Designing a nanobody against a HigA antidote protein

The site on this HigA family addiction module antidote protein mixes two kinds of chemistry. Its helices and loops place greasy side chains beside acidic ones, so a binder must cover the hydrophobic patches without stranding carboxylates away from water or a polar partner.

Target: MRTLGYVTPGDVLREEFLEPLAISGRQLARDIGVAPNRISQLLKGERSVTAETALLLAKRFETSPEFWLNLQNSHDLEKARDKLSASGLSFPEWGPHSSVL

Starting nanobody: EVQLVESGGGLVQAGDSLRLSCTASGRTSSLNPMAWFRQAPGKEREFVSVIFRRVNMSDYADSVRGRFSISADSAKNTVYLQMNSLKPEDTAVYYCAVRPLGRGPRLFLDSAYGHWGQGTQVTVSS

A model of the two together, with the target as the first chain:
């Protein structure tokens, strides 16, 4: 499923959480106990969401950890699909009922 | 101003499925999350599910994960809650909500949401 192209987890964090709630990246870093650079890199799309980061964000915003990991996976799959398709590969349509992803 | 209208509630038997709808009118945004909450008799209102429509990402309370599915129709400003394998414990008034005016940091708390529908009753008999 392709929703918004190369939307990063950082884009979602900024646009759907921090901006509407008026929370700065620095305040978020303080709230979850990480260096501000980790948050800034995440927001810039330069750092991936790890399981640790997903747990910290899930606690701060009362989401599931899987919410953040699924955003990362969706981004990574779309990026890889576009890269491989540019090299000439094509892919079947995988559904949510498939035993593969 | 945003107005929310829920529909689709009713009386069903345990094990049945039911689909709720919430249609938003007025000033809505694809960036705002839309959520479902429910309130059973004698209990506090609790989070059920949320969808971030722009990115088509959703989340669920543990008590409904795997049984309920939230989705959106982007053309109609409508969010659906598909409720499968219903149990008597799912009996509640179900409310639709949107965040933009009810700013709180926690998506599972009703204080995060500023506009609410009037609710639709779901009753699951054994």
């Amino acid at each position: 499923m392709r929703t918004l192209g190369y939307v990063t987890p950082g884009d979602v964090l900024r646009e759907e959480f921090l901006e509407p709630l008026a929370i700065s990246g620095r305040q978020l870093a303080r709230d979850i106990g990480v260096a501000p650079n980790r948050i800034s890199q995440l927001l810039k799309g330069e750092r991936s969401v790890t399981a640790e980061t997903a747990l910290l964000l899930a606690k701060r915003f009362e989401t599931s950890p899987e919410f953040w990991l699924n955003l990362q996976n969706s981004h990574d799959l779309e990026k890889a699909r576009d890269k491989l398709s540019a090299s000439g590969l094509s892919f079947p349509e995988w559904g949510p009922h498939s035993s593969v992803l | 101003e945003v107005q929310l209208v829920e529909s689709g509630g009713g009386l069903v038997q345990a094990g049945d499925s039911l689909r709720l709808s919430c249609t938003a009118s007025g000033r809505t945004s694809s960036l705002n999350p839309m959520a479902w909450f429910r309130q059973a008799p004698g209990k506090e209102r609790e989070f059920v599910s949320v969808i971030f429509r722009r990115v088509n990402m959703s989340d669920y309370a543990d008590s409904v994960r795997g049984r309920f599915s939230i989705s959106a129709d982007s053309a109609k400003n409508t969010v659906y809650l598909q409720m499968n394998s219903l149990k008597p414990e799912d009996t509640a008034v179900y409310y639709c909500a949107v965040r933009p005016l009810g700013r709180g940091p926690r998506l599972f708390l009703d204080s995060a949401y500023g506009h609410w529908g009037q609710g639709t009753q779901v009753t699951v008999s054994s």

All structures and outcomes here are computed, and none has been confirmed by experiment. Numbering runs sequentially along each chain rather than by an antibody scheme. Each step mutates the incumbent, the best binder so far, which initially reaches the target through CDR2 and CDR3.

Step 1. The complex bearing N56→T and R106→I is predicted to be looser than the starting one, and has no reliable pose. In CDR2, N56 has no steady contact, but in CDR3, R106 forms a salt bridge with target E62. Isoleucine cannot supply that charge, a plausible cause of the setback. The incumbent stays.

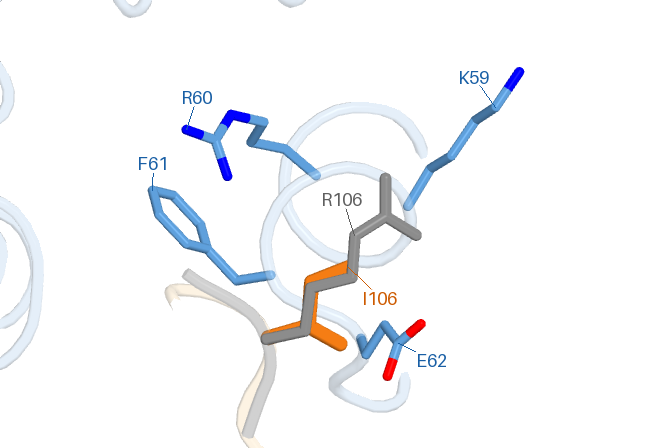
R106→I overlaid on the earlier pose near target K59 through E62, with the old side chain gray, the new one orange and target residues blue. Dashes in these pictures mark polar contacts in a single prediction; the text counts only contacts that most of the models share.

Step 2. S58→G with G104→S likely favors complex formation, and this becomes the incumbent. Before and after, position 58 only grazes target F67 and position 104 only grazes target L21, but the pose shifts. Binder N32 gains a hydrogen bond and R99 a salt bridge, both to target E16, while V55 gains packing on target L71. Binder L107 loses its backbone bond to target F61, and F108 leaves target T63. Exchanging glycines may change how the loops settle.

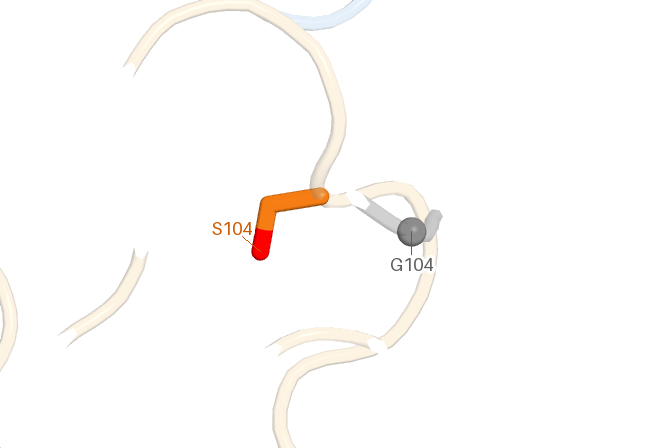
G104→S with the old binder overlaid on the new pose, and no target residue near enough to draw.

Step 3. With F52→V, V55→Y and S104→Y, the modelled binder appears to bind far less tightly, and no credible pose emerges. F52 lies against target E16, F17 and F67, and V55 against target V7 and L71. Shrinking the first may leave a gap, while tyrosine may crowd the second or the lightly touching position 104.

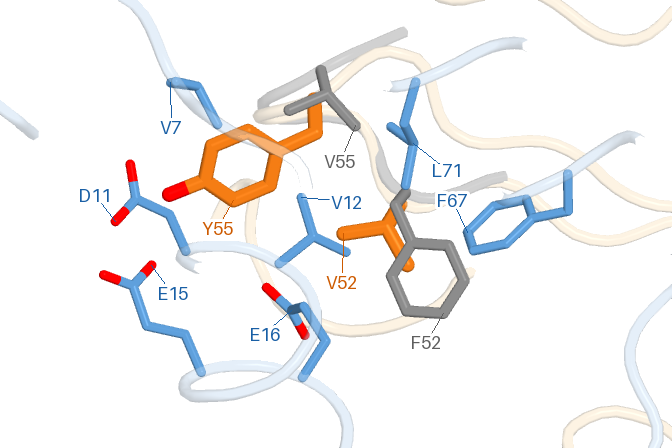
V55→Y and F52→V overlaid on the earlier pose, with target residues including V7, E16, F67 and L71.

Step 4. The complex carrying F52→Y, G102→V and P105→F is expected to be looser than the incumbent's. Tyrosine keeps the phenylalanine's partners, and the larger CDR3 residues still only brush target P20 and L21. The added bulk thus buys no packing, while binder N32 loses its hydrogen bond to target E16.

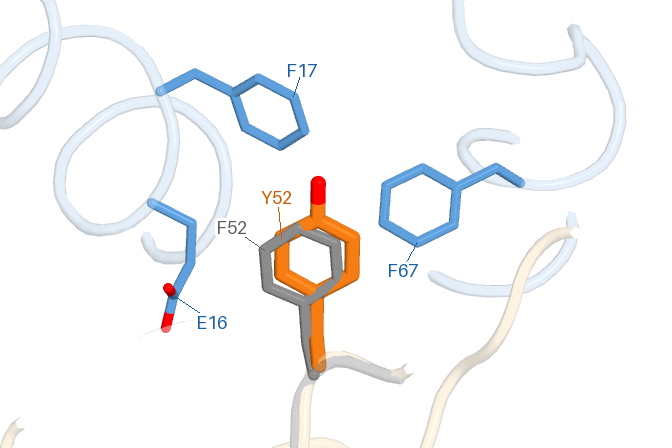
F52→Y beside target E16, F17 and F67.

Step 5. V55→I with D59→H likely disfavors complex formation strongly, leaving no dependable pose. In CDR2, D59 hydrogen-bonds to the backbone and side chain of target S64 and rests against target F67. A histidine ring probably cannot reproduce that geometry, though the enlarged position 55 may contribute.

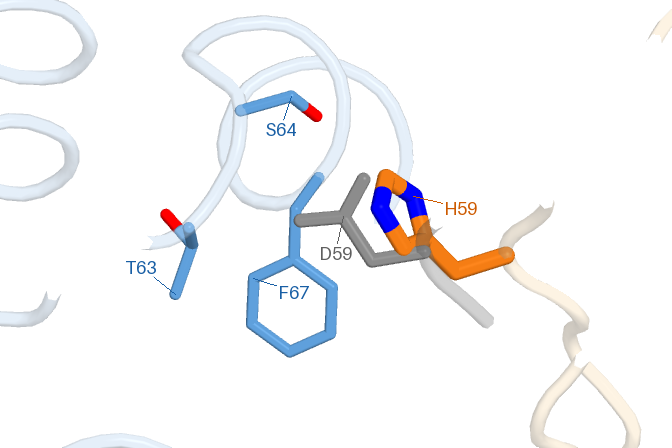
D59→H beside target T63, S64 and F67.

Step 6. With R54→L and R99→L, predicted binding is much weaker and the binder's placement is uncertain. R54 pairs with target E15 and packs on V7, while R99 pairs with target E16 and bonds to its backbone. Leucines would leave these neighboring carboxylates without their positive partners.

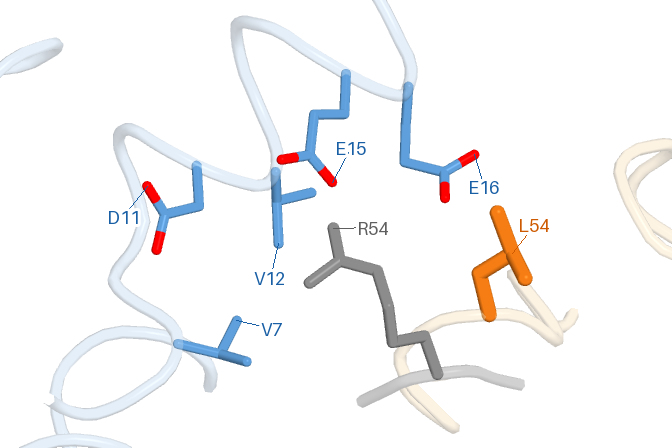
R54→L near target V7, D11, V12, E15 and E16.

Step 7. The complex with G58→D and F108→L is predicted to be looser than the incumbent's. Aspartate skims target F67 as glycine does, leucine keeps the packing on target E62, and binder R54 even gains a salt bridge to target E16. These contacts do not explain the decline.

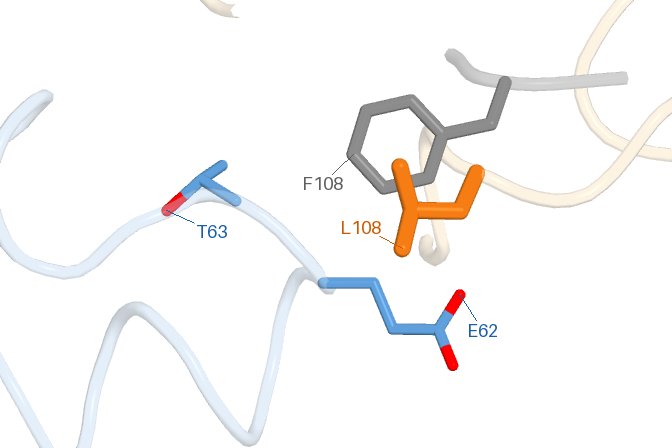
F108→L beside target E62 and T63.

Step 8. D59→S with F108→Y likely disfavors complex formation by a wide margin, with no trustworthy pose. Serine can hydrogen-bond, but it is shorter than aspartate and neutral, so it may fail to hold target S64. Tyrosine also adds a hydroxyl to the ring that packs on target E62.

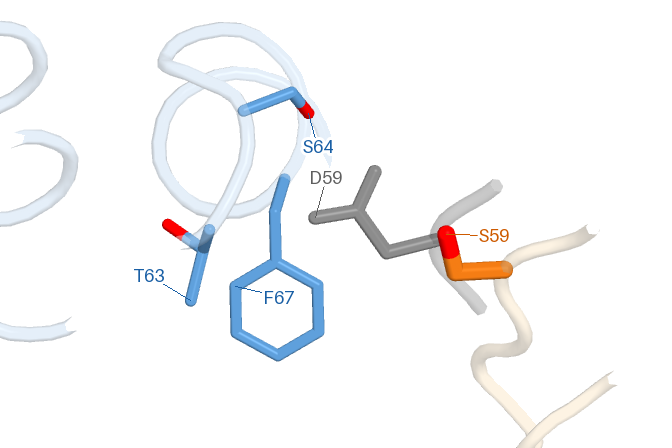
D59→S near target T63, S64 and F67.

Step 9. With G58→Y, R106→E and L107→I, the binder appears to bind far less tightly in the model, which cannot place it reliably. Glutamate at 106 would face target E62 with like charge. The other mutations add a ring near target F67 and reshape the side chain lying on target F17, so the blame cannot be apportioned.

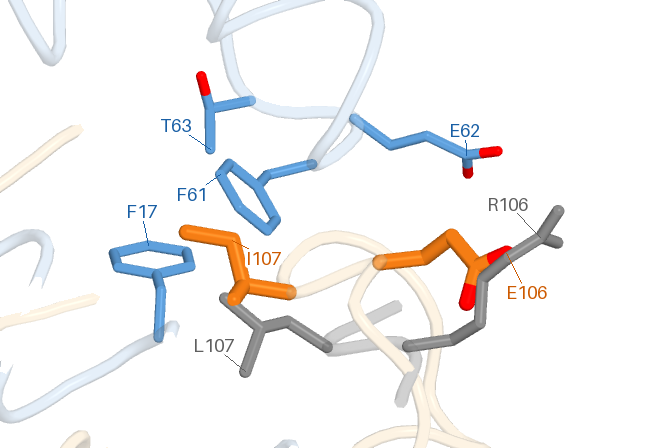
L107→I and R106→E near target F17, F61, E62 and T63.

Step 10. The complex bearing N32→T, D59→N and L107→Q is expected to be far looser, and its pose is unresolved. Threonine shortens the CDR1 residue that reaches target E16, and glutamine puts a polar group against target F17. Asparagine keeps aspartate's shape but swaps an acceptor for a donor, which may upset the bonding to target S64.

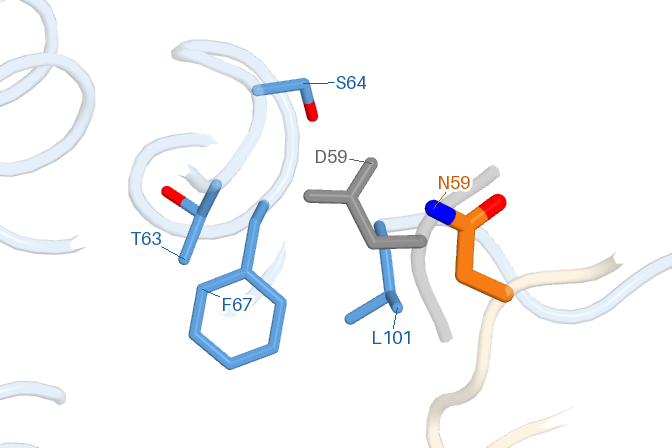
D59→N with target T63, S64, F67 and L101.

Step 11. G58→Y with S104→W likely disfavors complex formation severely, and no convincing pose remains. The original residues make only glancing contact with target F67 and L21. Such contact need not mean spare room, and these rigid rings may clash or distort their loops.

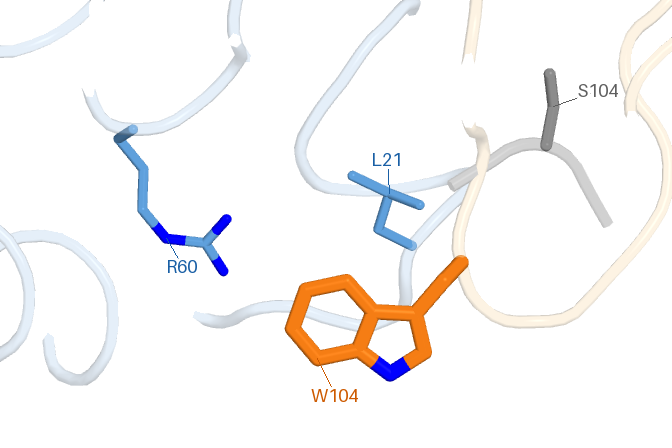
S104→W overlaid on the earlier pose near target L21 and R60.

Step 12. With N32→S and R54→P, computed binding is far weaker, again without a dependable pose. Serine may fall short of target E16. Proline removes the charge that pairs with target E15 and also constrains the CDR2 backbone.

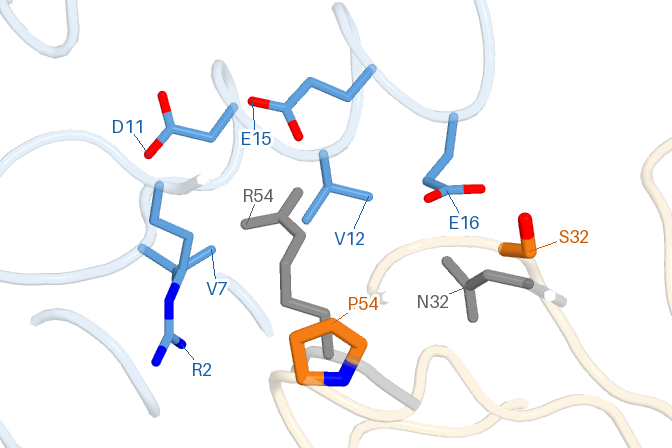
R54→P and N32→S with target residues including V7, E15 and E16.

Step 13. The complex with G58→M and F108→L is predicted to be much looser than the incumbent's, with no clear pose. The same leucine still packs on target E62 in step 7, where position 58 is aspartate. That comparison points to methionine, perhaps too long for the space by target F67.

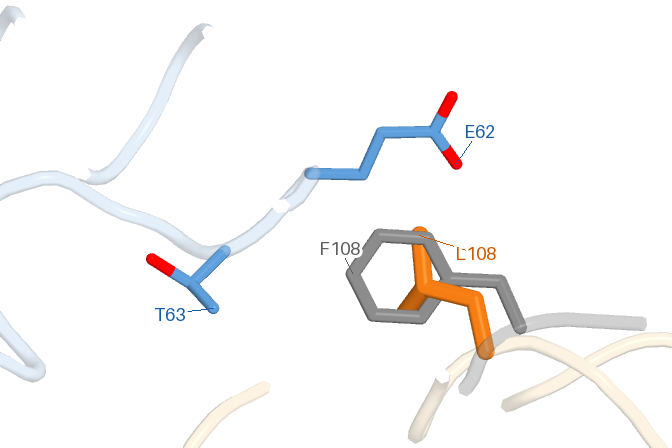
F108→L next to target E62 and T63.

Step 14. N32→A, V55→K and F108→N together likely disfavor complex formation greatly, and the pose is uncertain. Alanine cannot hydrogen-bond to target E16, lysine brings charge to hydrophobic target V7 and L71, and asparagine gives up the ring against target E62. Any of these could matter.

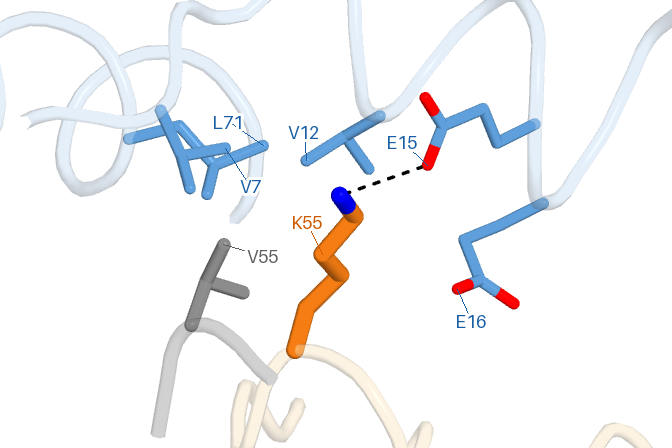
V55→K among target V7, V12, E15, E16 and L71.

Step 15. With V55→I and F108→L, the modelled binder appears to bind less tightly. Isoleucine packs on target V12 in place of V7 and L71, and leucine now scarcely reaches target E62, so both patches may fit less well. A pose survives here, which suggests that D59→H drives the larger loss in step 5.

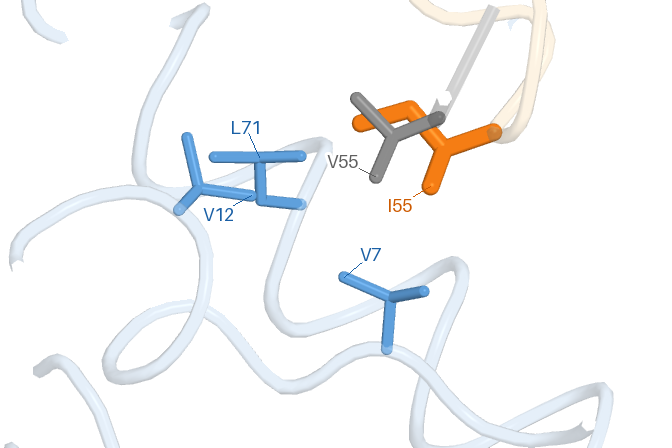
V55→I near target V7, V12 and L71.

Step 16. The complex bearing M57→I, L101→K and P105→G is predicted to be tighter, and this becomes the incumbent. Isoleucine keeps methionine's packing on target F67, N70 and L71 and adds S74. Glycine offers the backbone NH that proline lacks and forms a backbone hydrogen bond with target P20. Position 101 still has no steady contact. As the pose shifts, binder F52 trades target F17 for V12 and F108 regains target T63, while the N32 bond to target E16 and the R54 bridge to target E15 lapse. No mutation can take sole credit.

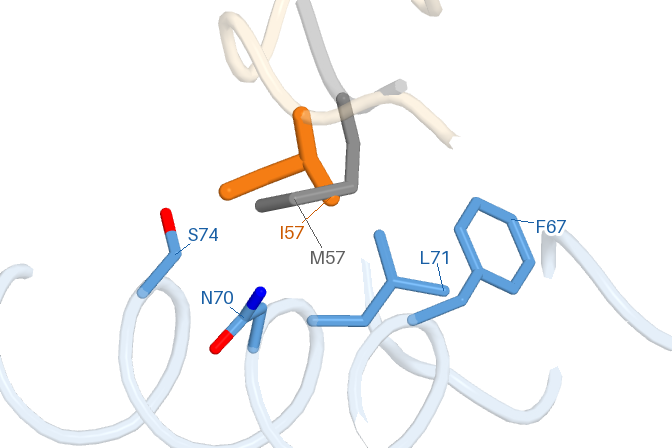
M57→I against target F67, N70, L71 and S74.

Step 17. F52→L with S104→R likely favors complex formation, and both are kept. Leucine retains target V12 and F67 but releases E16, while arginine brushes target A22 as well as P20. Binder R54 recovers its salt bridge with target E15. Leucine may suit the shifted pose, and arginine may complement the acidic surface, though it forms no salt bridge itself.

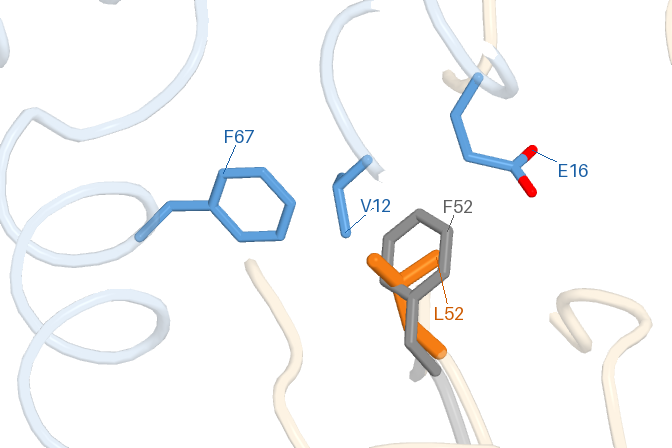
F52→L near target V12, E16 and F67.

This last incumbent is the best design overall, predicted to bind far better than the start and with a confidently modelled interface. It carries F52→L, M57→I, S58→G, L101→K, G104→R and P105→G.

Final nanobody: EVQLVESGGGLVQAGDSLRLSCTASGRTSSLNPMAWFRQAPGKEREFVSVILRRVNIGDYADSVRGRFSISADSAKNTVYLQMNSLKPEDTAVYYCAVRPKGRRGRLFLDSAYGHWGQGTQVTVSS

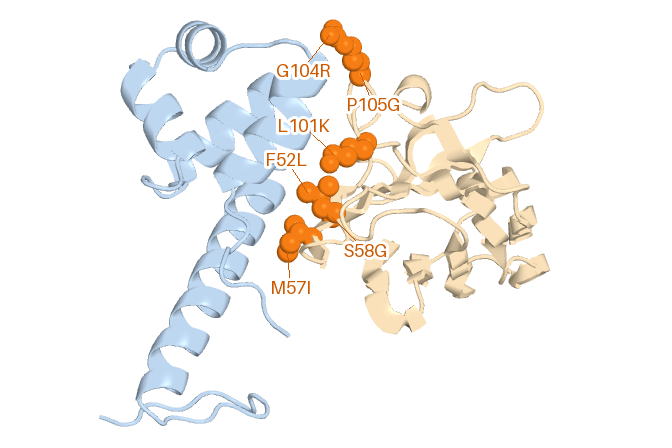
The final complex, with the target pale blue, the binder pale orange and side chains that differ from the start as orange spheres.

For this target, the predictions favor moderately sized hydrophobic side chains in CDR2: L52 on target V12 and F67, V55 on target V7, and I57 across target F67, N70, L71 and S74. In CDR3, L107 covers target F17 and F108 meets target T63. Around this packing, they favor arginines at binder positions 54, 99 and 106 for target E15, E16 and E62, and aspartate at 59 for target S64. Glycine suits position 58, and at 105 it allows a backbone bond to target P20.

They disfavor designs that remove those arginines, replace D59 or F108, enlarge positions 55 or 58, or put an aromatic ring at 104. Because the mutations come in groups, these preferences remain inferences about individual positions.